Engineer: Which surface does this nanobody cover on its target, a phenazine biosynthesis-like protein from Alphaproteobacteria?

Target: MRRDGDRLALRLPRLDPAPVDPPEGLGRALGAAPTKVLRAHYAPDEWDDVAVFATEDEVAALAPDFAALVRVGGGAGRSRGVICTAPAAKGGDFVSRYFAPAAGIDEDPFTGSAHGVLVPFWAARLGRDTLSARQISARGGAADCLLGDTVVTLTGRAVTYLRGEIEI

Starting nanobody: QVQLVESGGGLVQPGGSLRLSCAASGFYFEYYTMYWVRQAPGKGPEWLSHMDPNDGYAKYTDSVKGRFTISRDNAKNTLYLQMNSLKPDDTAVYYCVAILFGGAGLRYWGQGTQVTVSS

Analyst: It covers the target's strand from Leu10 to Pro13, a patch around Tyr42 and Glu46, and a region including Arg80, Ser113 and Arg163. Numbering is sequential along each chain, not an antibody scheme. Every structure and binding outcome here is computed, not measured. Each mutant is compared with the template, the best design so far.

Engineer: What about tyrosine 28 to threonine and tyrosine 31 to phenylalanine in CDR1, with arginine 107 to glutamate in CDR3?

Analyst: Computed binding goes down. In the template, Tyr28 lies against target residues His41 to Pro44, Tyr31 against Pro13 and Leu15, and Arg107 against Ile166. The mutant has no reliable pose, and the three substitutions can't be judged separately.

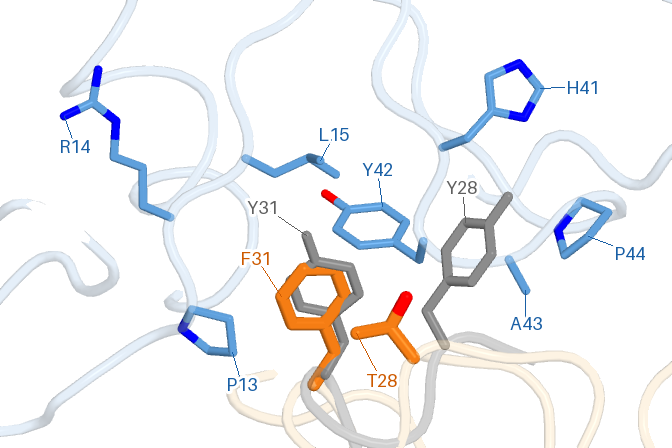
Tyrosine 31 to phenylalanine and tyrosine 28 to threonine near Pro13 and Tyr42, with old side chains gray, new ones orange and target residues blue. Dashes in these pictures mark polar contacts in a single prediction; the description keeps to bonds found in a majority of the models.

Engineer: And histidine 50 to tryptophan with asparagine 54 to glutamate, in CDR2?

Analyst: The pair ranks far lower in silico, with no dependable placement. His50 has no consistent target contact, while Asn54 rests on the target's Pro13 and Val151. A charge may suit that nonpolar spot poorly, or tryptophan may be too bulky.

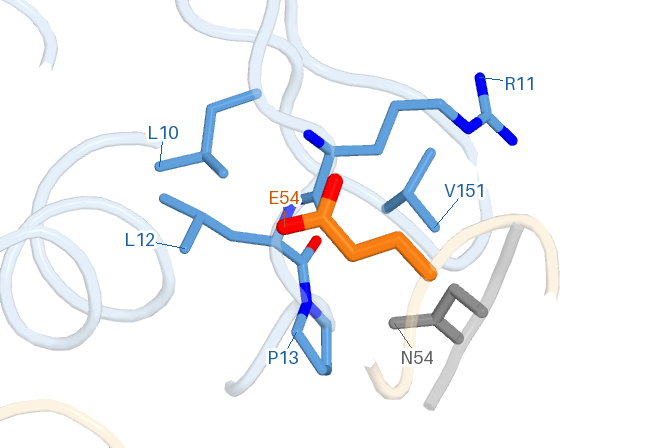
Asparagine 54 to glutamate, overlaid on the template's pose near target Pro13 and Val151.

Engineer: Phenylalanine 27 to proline, tyrosine 31 to phenylalanine and proline 53 to tyrosine?

Analyst: They are predicted to be severely damaging. Phe27 only grazes the target, but Tyr31 and Pro53 both meet its Pro13. Adding one proline and removing another could reshape CDR1 and CDR2, though the pose is too uncertain to tell.

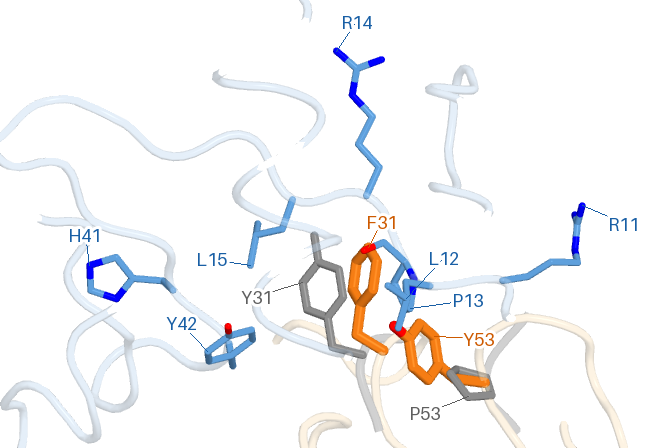
Tyrosine 31 to phenylalanine and proline 53 to tyrosine, overlaid on the template's pose around target Pro13.

Engineer: Tyrosine 28 to glutamate, by itself?

Analyst: Computed binding drops sharply, and no clear pose emerges. Tyr28 covers the target's His41 to Pro44 and makes a backbone hydrogen bond with Tyr42. Glutamate could keep that bond, so losing the broad ring or adding charge is the likelier problem.

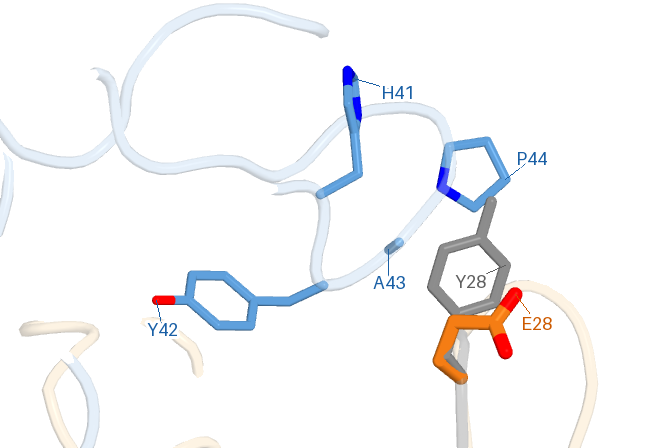
Tyrosine 28 to glutamate, overlaid on the template's pose beside target His41 to Pro44.

Engineer: How does phenylalanine 27 to isoleucine fare?

Analyst: It is predicted to be tolerated, with no real gain, so the template stays. Phe27 skims the target's Tyr42, Ala43 and Pro44, whereas isoleucine settles against Ala43. This peripheral position apparently needs no ring.

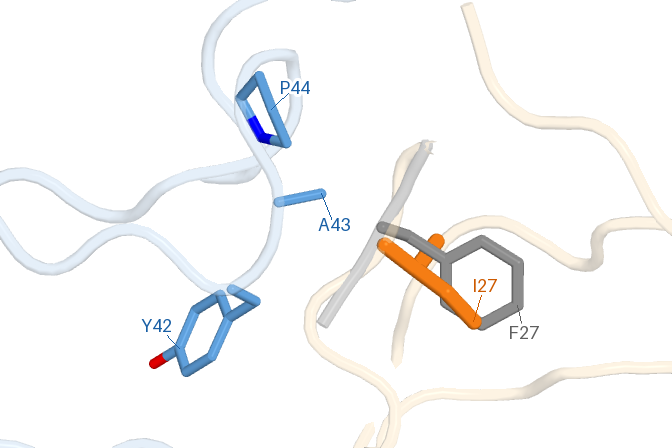
Phenylalanine 27 to isoleucine beside target Tyr42, Ala43 and Pro44.

Engineer: Phenylalanine 27 to proline, with phenylalanine 101 to arginine and leucine 106 to isoleucine in CDR3?

Analyst: That mutant badly underperforms in silico and can't be placed reliably. Phe27 and Leu106 make only glancing contact, but Phe101 lies along the target's Leu10 to Pro13. Arginine on that largely nonpolar stretch is a plausible, unproven cause.

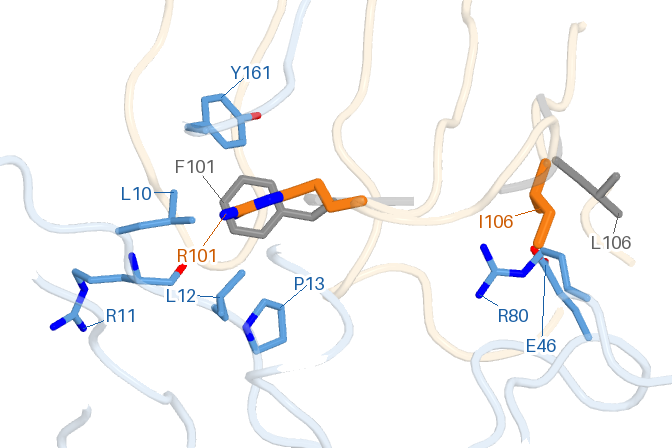
Phenylalanine 101 to arginine and leucine 106 to isoleucine, overlaid on the template's pose near target Leu12 and Glu46.

Engineer: Glycine 103 to asparagine, in CDR3?

Analyst: It is predicted to impair binding. Gly103 has no stable target contact and the mutant's pose is uncertain, so contacts don't explain this. The loop, as it stands, may rely on glycine's flexibility.

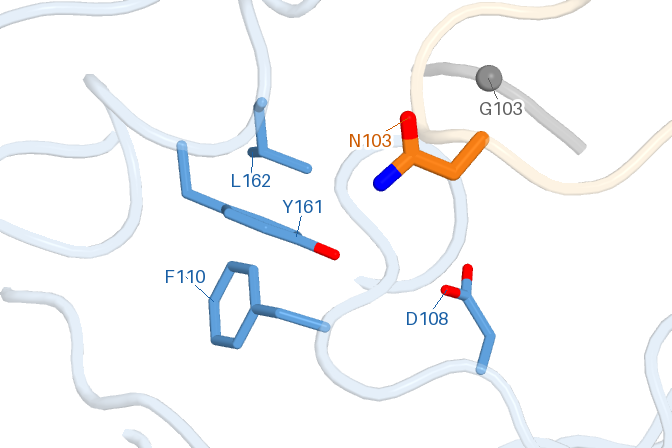
Glycine 103 to asparagine, with target Asp108, Phe110, Tyr161 and Leu162.

Engineer: Leucine 100 to glycine, phenylalanine 101 to tyrosine and alanine 104 to valine?

Analyst: Computed binding falls steeply, leaving no trustworthy pose. Besides altering Phe101, this removes the leucine side chain that meets the target's Tyr42, Arg80 and Ser113. It also adds bulk at Ala104, whose backbone hydrogen-bonds to Arg80. Any of these could contribute.

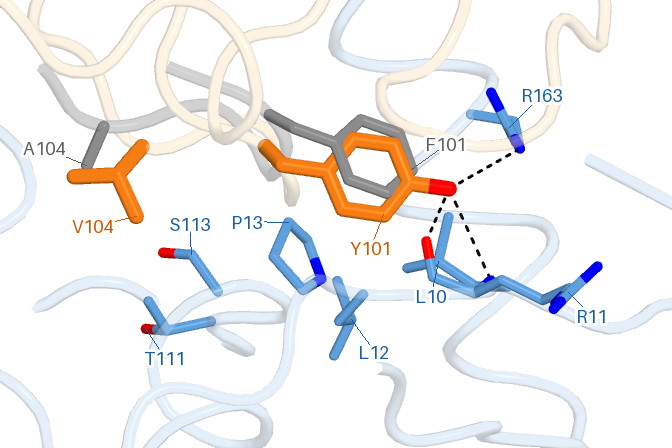
Phenylalanine 101 to tyrosine and alanine 104 to valine, with target Leu10 to Pro13 and Ser113.

Engineer: Tyrosine 32 to lysine, in CDR1?

Analyst: It ranks much lower in the predictions, without a settled pose. Tyr32 leans on the target's Tyr42 and hydrogen-bonds to Glu46. Lysine could in principle pair with that glutamate, but charge seems no replacement for the ring.

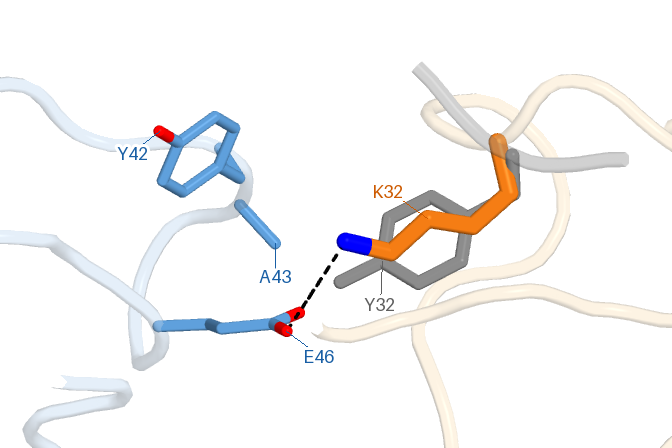
Tyrosine 32 to lysine beside target Tyr42 and Glu46.

Engineer: Phenylalanine 101 to tyrosine alone?

Analyst: It is predicted to impair binding greatly, and the pose becomes unreliable. Only a hydroxyl is added to the ring lying on the target's Leu10 to Pro13. There may be no room or polar partner for it there.

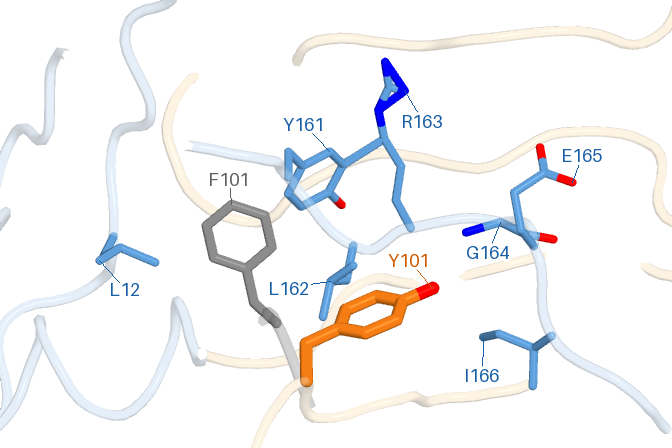
Phenylalanine 101 to tyrosine, overlaid on the template's pose with target Leu12 and Tyr161 to Ile166.

Engineer: Aspartate 52 to glutamate, in CDR2?

Analyst: Computed binding goes up, and this becomes the template. Asp52 hardly reaches the target's Arg163, while Glu52 lies against it and forms a salt bridge. One extra methylene apparently brings the same charge within range.

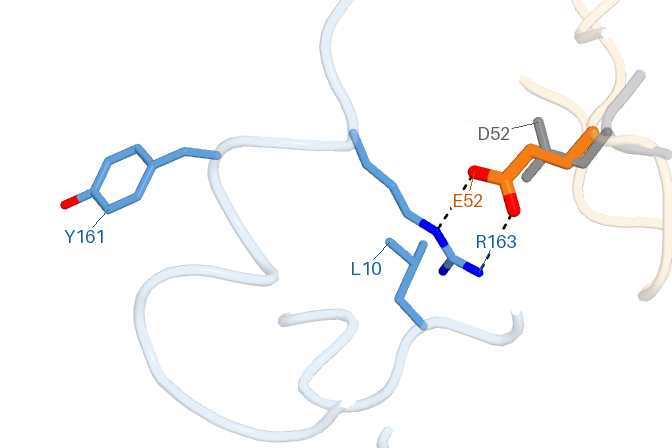
Aspartate 52 to glutamate near target Arg163.

Engineer: Tyrosine 32 to valine?

Analyst: That is predicted to be highly damaging, with no convincing pose. Tyr32 rests on the target's Tyr42 in this template too. With both lysine and valine faring poorly, the position seems to need tyrosine's size and flat face.

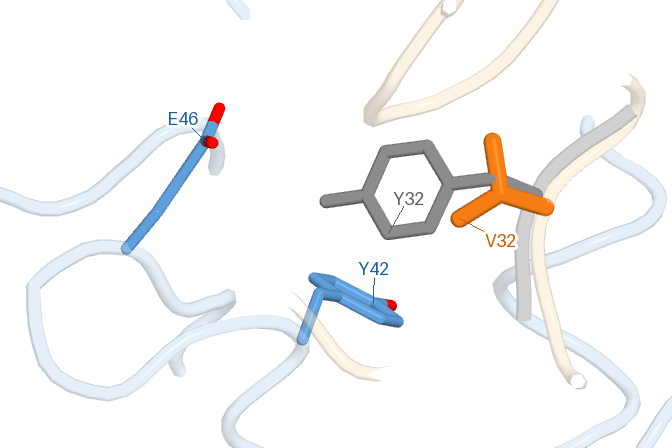
Tyrosine 32 to valine, overlaid on the template's pose beside target Tyr42 and Glu46.

Engineer: Phenylalanine 27 to isoleucine with glycine 102 to phenylalanine?

Analyst: The mutant underperforms in silico. Ile27 only brushes the target. Gly102 makes backbone hydrogen bonds with the target's Gly112 and Ser113; Phe102 keeps the link to Ser113 alone, while reaching Leu10, Leu162 and Arg163. The nanobody's Trp47 and Arg107 also lose contact with Ile166. Perhaps a second ring beside Phe101 crowds the loop.

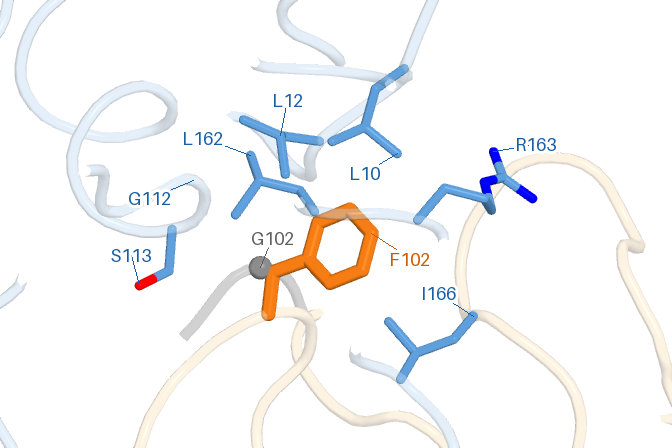
Glycine 102 to phenylalanine among target Leu10, Ser113, Leu162 and Arg163.

Engineer: Phenylalanine 101 to valine, glycine 102 to phenylalanine and glycine 103 to asparagine?

Analyst: Together they are predicted to be advantageous, and all three carry forward. Val101 keeps the target's Leu12 and Pro13 but gives up Leu10. Phe102 now sits against Leu10, Leu12, Gly112 and Leu162, retaining both backbone bonds. Asn103 hydrogen-bonds to Arg80 and Ser113, which glycine only grazed, although Ala104 loses its bond to Arg80. Shrinking residue 101 may make room for the new ring. Phe102 and Asn103 each appeared in lower-ranked mutants, so context seems to matter.

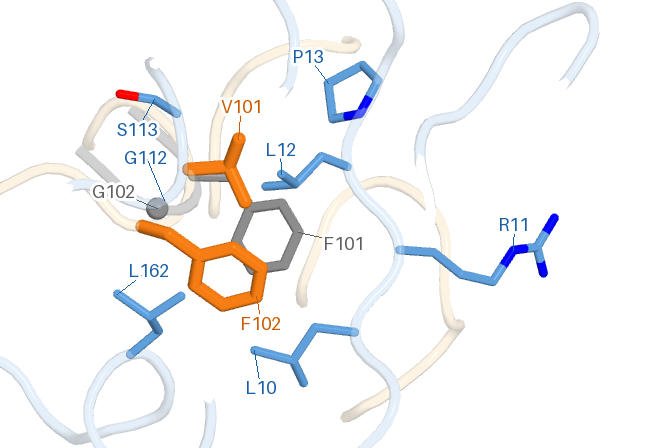
Glycine 102 to phenylalanine and phenylalanine 101 to valine near target Leu10, Leu12 and Leu162.

Engineer: Phenylalanine 27 to leucine with valine 101 to isoleucine?

Analyst: Computed binding holds level, so neither is kept. Leu27 remains marginal, and Ile101 meets the target's Leu12 and Pro13 just as valine does. Contacts appear elsewhere, including the nanobody's Trp47 on Ile166, without evident benefit.

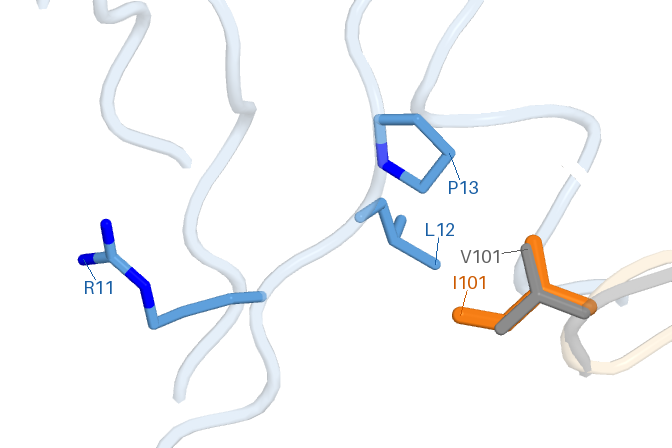
Valine 101 to isoleucine beside target Arg11, Leu12 and Pro13.

Engineer: Asparagine 54 to valine with leucine 106 to tyrosine?

Analyst: This mutant strongly outperforms the template in silico and replaces it. Val54 keeps the target's Pro13 and Val151 and adds Arg11 and Leu12, plausibly because a nonpolar side chain suits that strand. Where Leu106 made only light contact, Tyr106 rests on the target's Ala103 and hydrogen-bonds to its Ala102 backbone. The gain comes despite the nanobody's Asp55 losing a salt bridge to Arg163 and Val101 leaving Pro13.

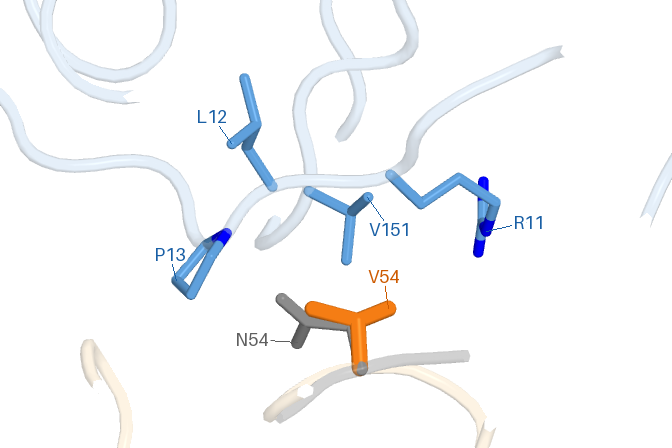
Asparagine 54 to valine against target Arg11, Leu12, Pro13 and Val151.

Engineer: Tyrosine 106 to isoleucine?

Analyst: It ranks about the same in the predictions, and tyrosine stays. Isoleucine keeps the contact with the target's Ala103 but loses the bond to Ala102, which therefore looks dispensable. That hints at Val54's importance, though it is never tested alone.

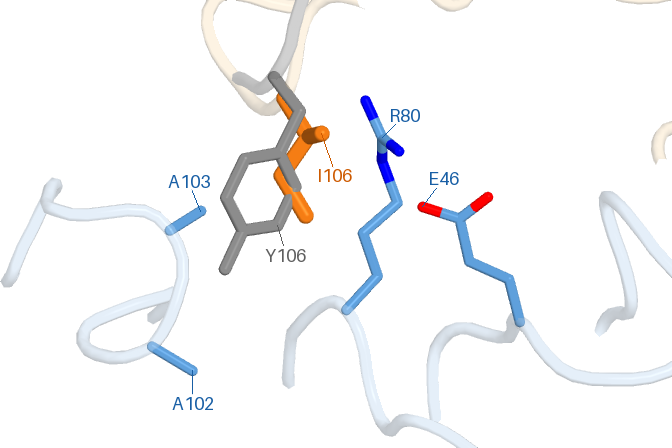
Tyrosine 106 to isoleucine near target Ala102 and Ala103.

Engineer: Which design is best overall?

Analyst: The one carrying Glu52, Val54, Val101, Phe102, Asn103 and Tyr106. Its predicted binding is far above the start, with a confidently modelled interface.

Final nanobody: QVQLVESGGGLVQPGGSLRLSCAASGFYFEYYTMYWVRQAPGKGPEWLSHMEPVDGYAKYTDSVKGRFTISRDNAKNTLYLQMNSLKPDDTAVYYCVAILVFNAGYRYWGQGTQVTVSS

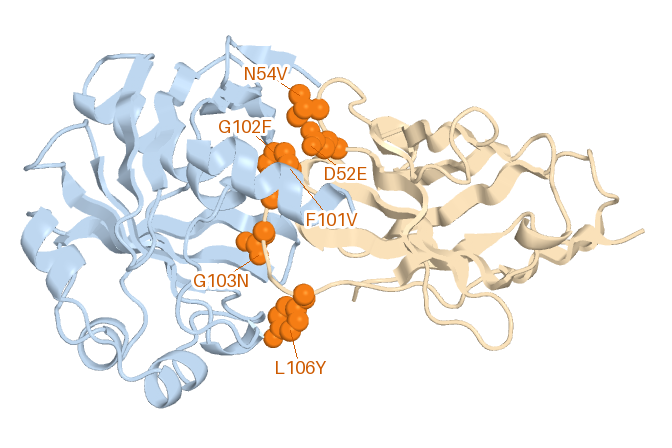
The final complex, with the target pale blue, the nanobody pale orange and side chains that differ from the start as orange spheres.

Engineer: So what does this target want from a binder?

Analyst: The predictions favor tyrosines at nanobody positions 28 and 32 around the target's Tyr42, and a glutamate at 52 long enough to reach Arg163. Along the target's Leu10 to Pro13, they favor nonpolar side chains: valine at 54, valine or isoleucine at 101, and phenylalanine at 102. That ring works as a package with the smaller residue 101 and Asn103, which bonds to Arg80 and Ser113. In the final model, the nanobody's Tyr31 also covers Pro13, Leu100 meets Tyr42, and Asp55 pairs with Arg2 and Arg11.

Positions 27 and 106 accept some hydrophobic swaps. The predictions argue against glutamate at 28, lysine or valine at 32, tyrosine at 101, and adding Phe102 or Asn103 without the rest of that CDR3 package.